Researcher: An aspartate just short of the target's C-terminus sits among hydrophobic neighbours, facing an antibody Fv. The target is large ribosomal subunit protein uL23 from Phycisphaeraceae.

Its sequence is: MLDATQIIKRPIITEKTTWEAGSRNRYAFEIHKDATKPQVAASIAKLYGVRVESVATMNRKGEAKRNRYGTTTTPTVKRAIVQLHAEDSIDLY

The starting Fv is: VH: EVQLVESGGGLVQPKGSLKLSCAASGFIFSAFKMNWVRQAPGKGLEWVARIRTKSHSYVTYYADSVKDRFTISRDDSQSMLYLQMNNLKTEDTAMYYCVRNPFAYWGQGTSVTVSS VL: DIQMTQSPASLSASVGETVTITCRASGNIGKELAWFQQKQGKSPQLLVYNANKLADGVPSRFSGSGSGTQYSLKINSLQPEDFGSYYCQHDDSSSVTFGGGTKLEIK

In silico complex, binder last:
């Protein structure tokens, strides 16, 4: 069974995710590739001491990059979008 | 389980100083705005101060009644919130609560009495 | 800064009655208003947020309403555990204001 710190890797901070956090109480995280929605919800609740209303997960495909030997692709990243109960708010974005 | 435990209250003379502490557990403390709220005996609630996270440069806000006398601070590595109170007045006598934003989790409070 | 005027300051009522507590803001606060309950000797507890949304575990006999500058908390069919003090609150991010409170006592 994966530990909560193995399931939730880091917050994903962009202009869009910052706006979503402030406007919608929705938070983007990079998650373990094998993490399920229930595992993400339980892990966020345990780590941050918050109530999770919903989770959406998605894979973000890597970007193609050119180097002197040819084209490579950065790794696929699994993301979760976590909706918190309105009584809980994270101030990382 | 989210827990907030205040300490450092006591009896102090006017113009004295006192530093309150709040030990946080059960959540990633560094991810949350934190507040102090006080309540004078038999009176209503009064917000005192707020501090944001490192992501927002630890910006602080104060009620006019305590501005320039009180300083809110935090130590994220130890999950501690502080309130340094200087030049204390009798009207600062109150129960002081540590509160996680947005105001759903409150400590039990620590009592401060400012009296001659 | 927004000022919050709460009325009445005290109120006596019997179990089973319905009561209403009001809170007036000195300017439009756009439903950014919360209600708190504080029982004797305890820390405050959130009842209502965003003017009309019940916090987790709050009985449906509580309801919040209002917009602009006028807000109300209604308690239907009072129960013995509802007696205590009630506070409205506005939070505009840089400043937080509580109403003066309403002490609800058993008649």
């Amino acid at each position: 069974m994966l530990d909560a710190t193995q399931i939730i890797k880091r917050p994903i901070i962009t202009e869009k995710t910052t706006w979503e956090a402030g406007s919608r109480n929705r938070y983007a995280f990079e998650i373990h590739k094998d993490a399920t929605k229930p595992q993400v919800a339980a892990s966020i609740a345990k780590l941050y001491g918050v109530r999770v209303e919903s989770v959406a997960t998605m894979n973000r495909k890597g970007e193609a990059k050119r180097n002197r030997y040819g084209t490579t692709t950065t790794p696929t990243v699994k993301r979760a979008i976590v909706q918190l109960h309105a009584e809980d708010s994270i101030d990382l974005y | 389980e989210v827990q907030l435990v205040e300490s450092g209250g006591g009896l102090v003379q006017p113009k004295g100083s006192l530093k309150l502490s709040c030990a946080a557990s059960g959540f990633i403390f560094s991810a949350f705005k934190m507040n102090w709220v006080r309540q004078a005996p038999g009176k209503g609630l009064e917000w005192v101060a707020r501090i944001r996270t490192k992501s927002h440069s630890y910006v602080t806000y104060y009620a006019d009644s305590v501005k320039d006398r009180f300083t809110i601070s935090r130590d994220d590595s130890q999950s501690m919130l502080y309130l340094q109170m200087n030049n204390l007045k009798t009207e600062d006598t109150a129960m002081y609560y540590c509160v996680r934003n947005p105001f759903a989790y409150w400590g039990q409070g620590t009592s401060v009495t400012v009296s001659s | 800064d927004i000022q919050m005027t709460q009325s009445p300051a005290s109120l006596s009522a019997s179990v089973g009655e319905t009561v209403t507590i009001t809170c007036r803001a000195s300017g439009n606060i756009g439903k950014e208003l919360a209600w708190f309950q504080q029982k004797q000797g305890k820390s405050p507890q959130l009842l209502v947020y965003n003017a009309n949304k019940l916090a987790d575990g709050v009985p449906s006999r509580f309801s919040g309403s209002g917009s602009g500058t006028q807000y109300s908390l209604k308690i239907n069919s009072l129960q013995p555990e509802d007696f205590g003090s009630y506070y409205c609150q506005h939070d505009d991010s840089s400043s937080v204001t509580f109403g003066g409170g309403t002490k609800l006592e058993i008649k």

How do they meet?

Modeller: Every structure and outcome here is computed, not measured, and may be mistaken. Numbering runs sequentially along each chain. The aspartate is target D91, surrounded by heavy-chain A31, K33, R52, T53 and H56. The Fv also covers the acidic E87 and D88 earlier in that target loop, and a helix end bearing L47 and Y48. Each round mutates the best design so far, the parent.

Researcher: With heavy-chain Y105→H, how would the Fv fare against the parent?

Modeller: Likely better. This CDR-H3 tyrosine only grazes target G49, R51 and D88, whereas histidine hydrogen-bonds to D88. The smaller ring probably places a donor where the carboxylate can use it. Heavy-chain A104 also settles against target E87, and light-chain D56 against target R51. The mutation is kept.

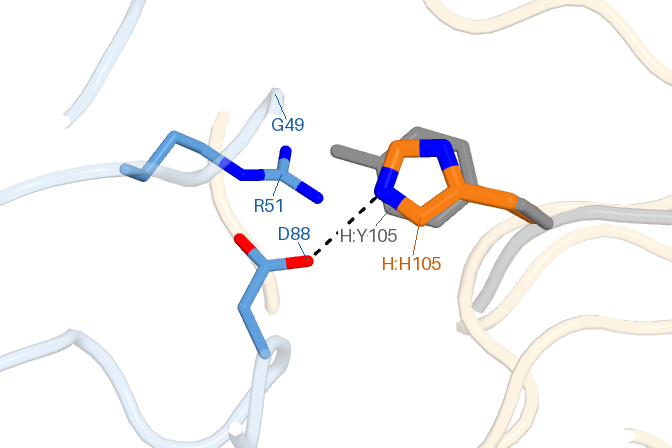
Heavy-chain Y105→H, with the old side chain gray, the new one orange, and target G49, R51 and D88 blue. Here and below, any dashes link polar atoms that lie close in one sampled model; some don't hold up in repeat predictions, and the text doesn't count them.

Researcher: Could heavy-chain R100→K boost affinity?

Modeller: No, it likely reduces binding sharply. In CDR-H3, the arginine forms a salt bridge with target D88 and hydrogen-bonds to the backbone of Y48 and G49. With lysine, no reliable pose emerges. Charge alone seems insufficient: arginine's broad guanidinium can bridge helix end and loop in a way a single amino group probably cannot. R100 stays.

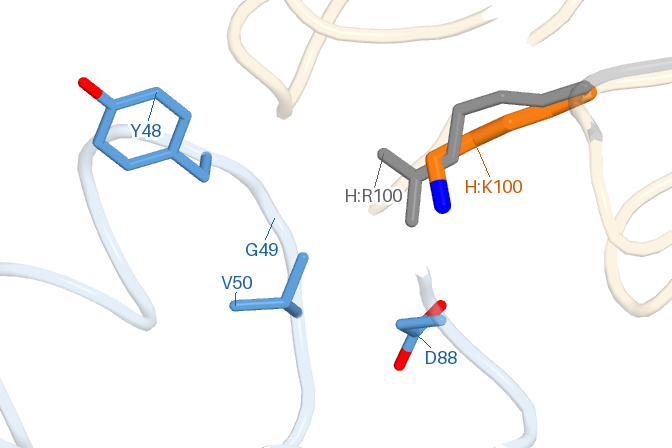
Heavy-chain R100→K overlaid on the parent's pose, with target Y48, G49, V50 and D88.

Researcher: Is heavy-chain A31→S a gain or a loss?

Modeller: A large predicted loss. This CDR-H1 alanine rests against target Y48 and L92 and makes a backbone hydrogen bond with D91. Serine keeps that bond and the Y48 contact but loses L92. Heavy-chain S55 also slips from L92 toward Y93, and heavy-chain H56 loosens against D91. A hydroxyl may be unwelcome in this snug, nonpolar spot. Alanine remains.

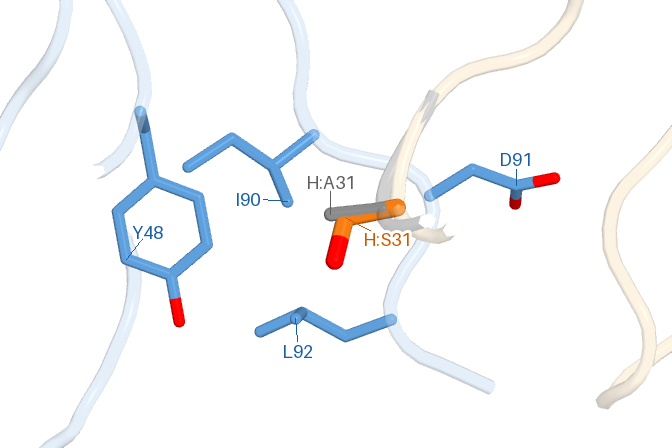
Heavy-chain A31→S beside target Y48, I90, D91 and L92.

Researcher: Does heavy-chain F32→M bind less well than the parent?

Modeller: No, it is predicted to bind better, and it is carried forward. The CDR-H1 phenylalanine touches target Y48, V50, S89 and I90. Methionine retains only Y48 and I90, and heavy-chain P102 loses touch with target S89. Those losses do not explain a gain, though a flexible hydrophobic chain may fit more comfortably than a rigid ring.

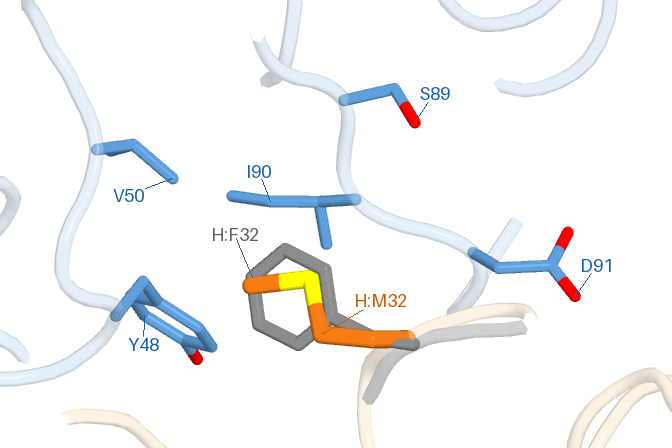
Heavy-chain F32→M among target Y48, V50, S89, I90 and D91.

Researcher: Does binding get worse or better with heavy-chain P102→N?

Modeller: Worse, most likely. The CDR-H3 proline lies against target E87 and D88. Asparagine keeps E87, gives up D88 and hydrogen-bonds to the backbone of A86. Heavy-chain N101 gains hydrogen bonds to target S89, and light-chain L46 touches E87. New polar bonds must repay the cost of shedding water, and these apparently do not make up for the lost fit. The parent stands.

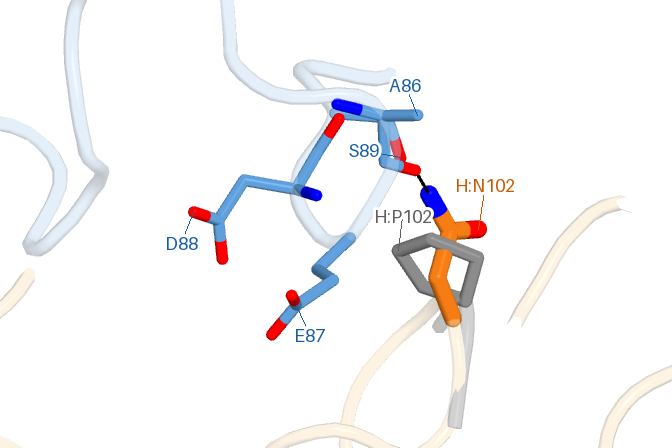
Heavy-chain P102→N along target A86, E87, D88 and S89.

Researcher: Is heavy-chain P102→I bad news for binding?

Modeller: Yes, predicted binding suffers badly. Proline's contacts with target E87 and D88 give way to a complex that cannot be modelled with any certainty. Isoleucine branches right beside the backbone and might crowd the loop, but that is conjecture. Proline is retained.

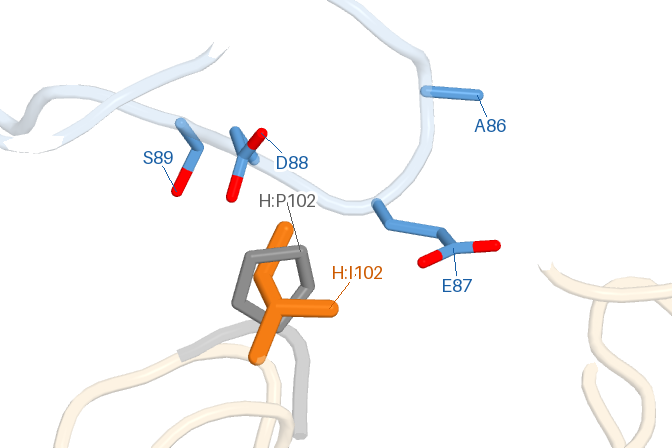
Heavy-chain P102→I with target A86, E87, D88 and S89.

Researcher: How would an Fv carrying heavy-chain S55→H compare?

Modeller: Likely better than the parent. The CDR-H2 serine touches target L92 and hydrogen-bonds to its backbone. Histidine gives up the bond but spreads across I13, L92 and Y93. Covering this hydrophobic patch with a ring seems worth more than the small polar link. This becomes the parent.

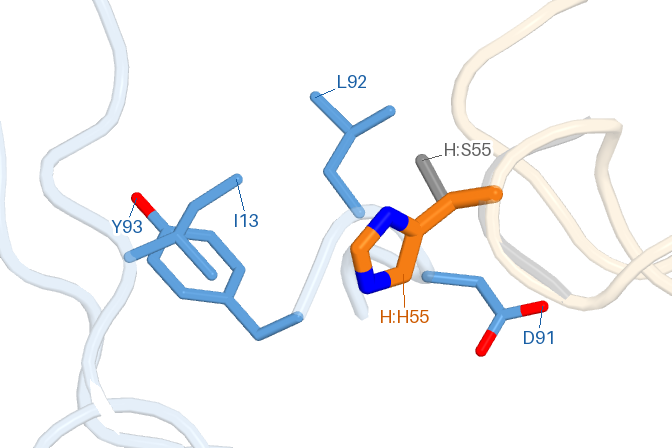
Heavy-chain S55→H near target I13, D91, L92 and Y93.

Researcher: Could heavy-chain P102→K strengthen binding?

Modeller: No, binding likely stays level. Lysine keeps proline's contacts with target E87 and D88 and adds S89, to which heavy-chain N101 now hydrogen-bonds. In exchange, heavy-chain A104 leaves E87 and heavy-chain H105 loses its bond to D88. No salt bridge appears despite the nearby acids. Unlike asparagine and isoleucine, lysine is unbranched, which may be why it fits. The parent keeps proline.

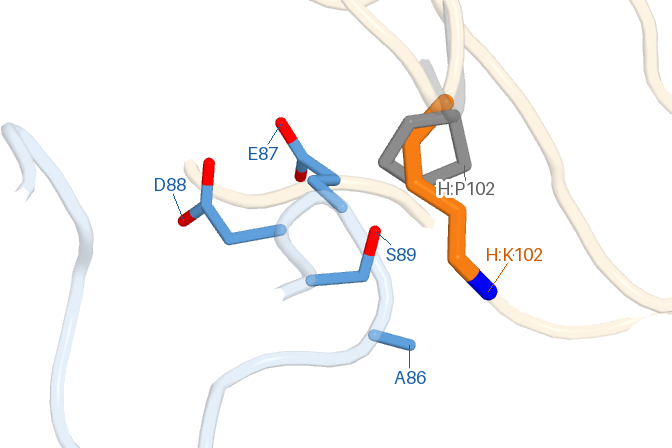
Heavy-chain P102→K against target A86, E87, D88 and S89.

Researcher: Is light-chain D56→Q a gain or a loss?

Modeller: Seemingly neither; the prediction is a wash. This CDR-L2 aspartate lies against target R51 and forms a salt bridge with it, while its backbone hydrogen-bonds to E87. Glutamine keeps only the backbone bond. The salt bridge may be worth little overall, perhaps because it puts a negative charge near E87. The mutation is not adopted.

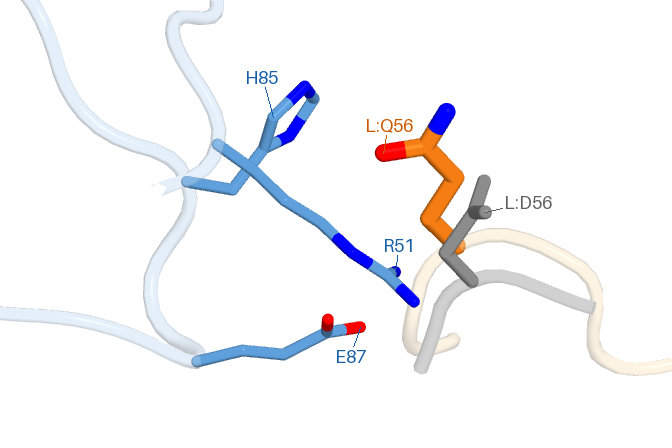
Light-chain D56→Q near target R51, H85 and E87.

Researcher: Does light-chain D56→Y bind less well than the parent?

Modeller: No, it is expected to bind better. Tyrosine also forgoes the salt bridge and preserves the backbone bond to target E87, but unlike glutamine it stays against R51. An aromatic face suits arginine's flat, charged end, and it plausibly supplies that contact without repelling E87. Tyrosine joins the parent.

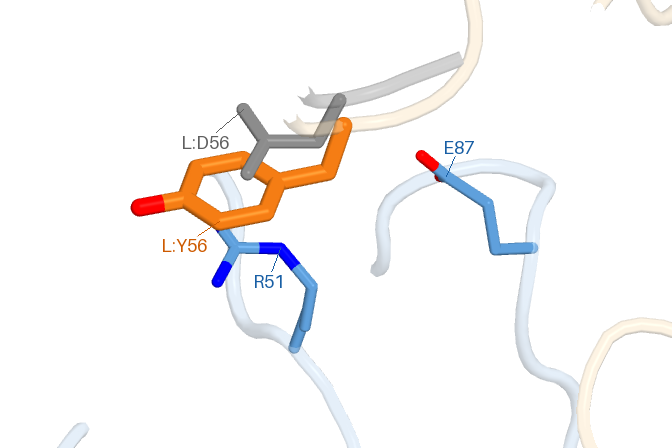
Light-chain D56→Y beside target R51 and E87.

Researcher: Is binding worse or better with heavy-chain R52→T?

Modeller: Much worse, most likely. The CDR-H2 arginine forms a salt bridge with target D91, while the short, neutral threonine makes no lasting contact. Heavy-chain T53 loses a backbone bond to D91, and heavy-chain H56 fits less closely there. Heavy-chain H55 leaves target I13, though it gains a bond to the Y93 backbone. An enclosed carboxylate probably needs its countercharge, so R52 stays.

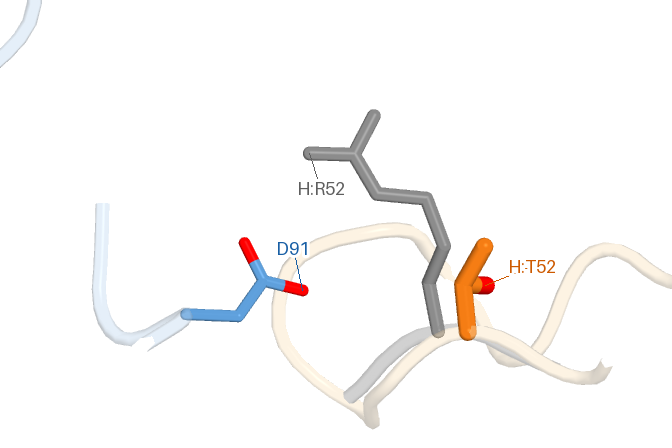
Heavy-chain R52→T facing target D91.

Researcher: Is heavy-chain A31→I bad news?

Modeller: Yes, modelled binding falls steeply. Alanine fits against target Y48 and L92 with its backbone bonded to D91, but isoleucine yields no trustworthy pose. Taken with serine, this suggests a space suited to a methyl group, tolerating neither added polarity nor bulk. The parent is unchanged.

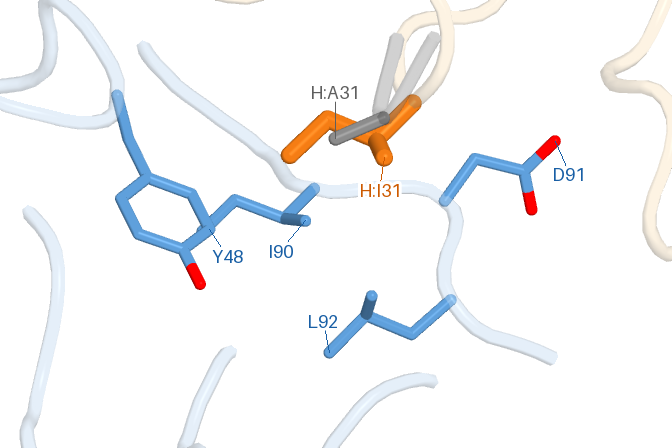
Heavy-chain A31→I among target Y48, I90, D91 and L92.

Researcher: How would the Fv fare with heavy-chain F27→K?

Modeller: Likely far worse than the parent. The phenylalanine leans on target Y48, and with lysine the modelled binding mode becomes uncertain. A flexible, charged chain is a poor substitute for a ring here. Since this position often supports the shape of CDR-H1, the damage may also be internal. F27 is kept.

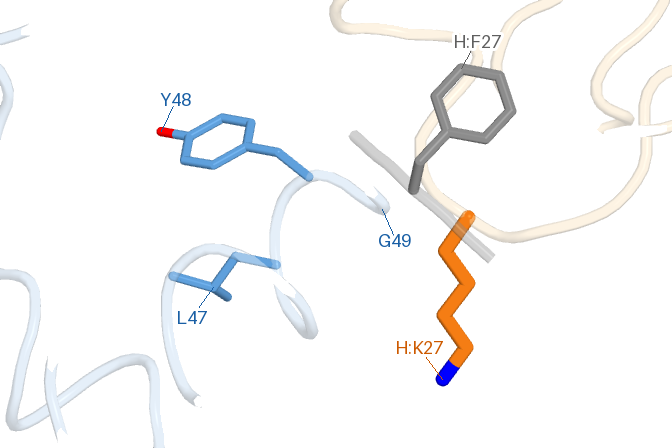
Heavy-chain F27→K by target L47, Y48 and G49.

Researcher: Could heavy-chain T53→S raise affinity?

Modeller: No, it likely stays level. In CDR-H2, serine reproduces threonine's close fit and its side-chain and backbone hydrogen bonds with target D91. The shared hydroxyl appears to do the work, with little help from the methyl. Threonine stays.

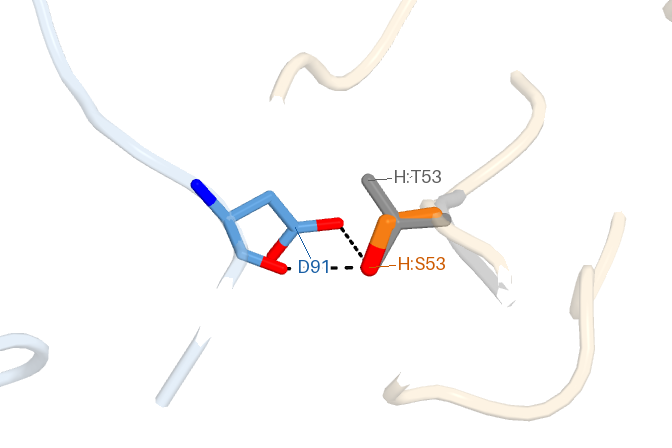
Heavy-chain T53→S next to target D91.

Researcher: Is light-chain Y56→H a gain or a loss?

Modeller: Seemingly neither, as predicted binding is about equal. Histidine keeps tyrosine's contact with target R51 and the backbone bond to E87, and adds a hydrogen bond to R51 with no evident benefit. Either ring appears to serve, and tyrosine remains.

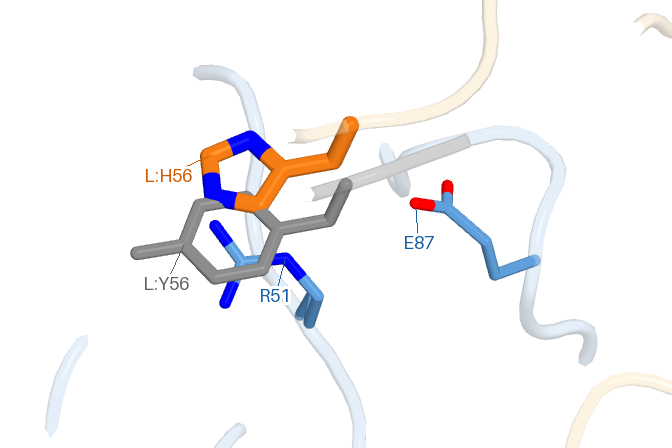
Light-chain Y56→H beside target R51 and E87.

Researcher: Which design comes out best?

Modeller: The one combining heavy-chain F32→M, S55→H and Y105→H with light-chain D56→Y. It is predicted to bind far better than the starting Fv, with a confidently modelled interface.

Its sequence is: VH: EVQLVESGGGLVQPKGSLKLSCAASGFIFSAMKMNWVRQAPGKGLEWVARIRTKHHSYVTYYADSVKDRFTISRDDSQSMLYLQMNNLKTEDTAMYYCVRNPFAHWGQGTSVTVSS VL: DIQMTQSPASLSASVGETVTITCRASGNIGKELAWFQQKQGKSPQLLVYNANKLAYGVPSRFSGSGSGTQYSLKINSLQPEDFGSYYCQHDDSSSVTFGGGTKLEIK

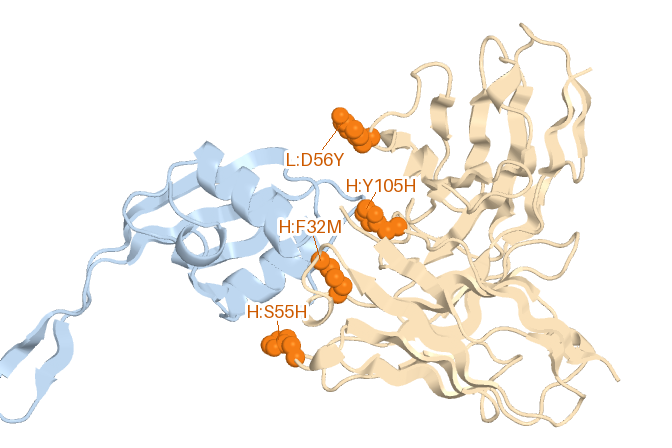
The final complex, with the target pale blue, the Fv pale orange, and side chains that differ from the start as orange spheres.

Researcher: What does this target want from a binder?

Modeller: The predictions favor arginine at both acidic anchors: heavy-chain R52 for target D91, supported by threonine or serine at heavy-chain 53, and heavy-chain R100 for target D88 and the helix end, supported by heavy-chain H105. Around target Y48 they favor nonpolar side chains of the right size: heavy-chain F27, a small A31 and a flexible M32. At the edges they favor rings, with heavy-chain H55 over target I13, L92 and Y93, and tyrosine or histidine at light-chain 56 against target R51. Heavy-chain 102 accepts proline or lysine.

On the heavy chain, they argue against lysine at 27 or 100, threonine at 52, serine or isoleucine at 31, and asparagine or isoleucine at 102. An extra hydrogen bond alone is no assurance of better predicted binding.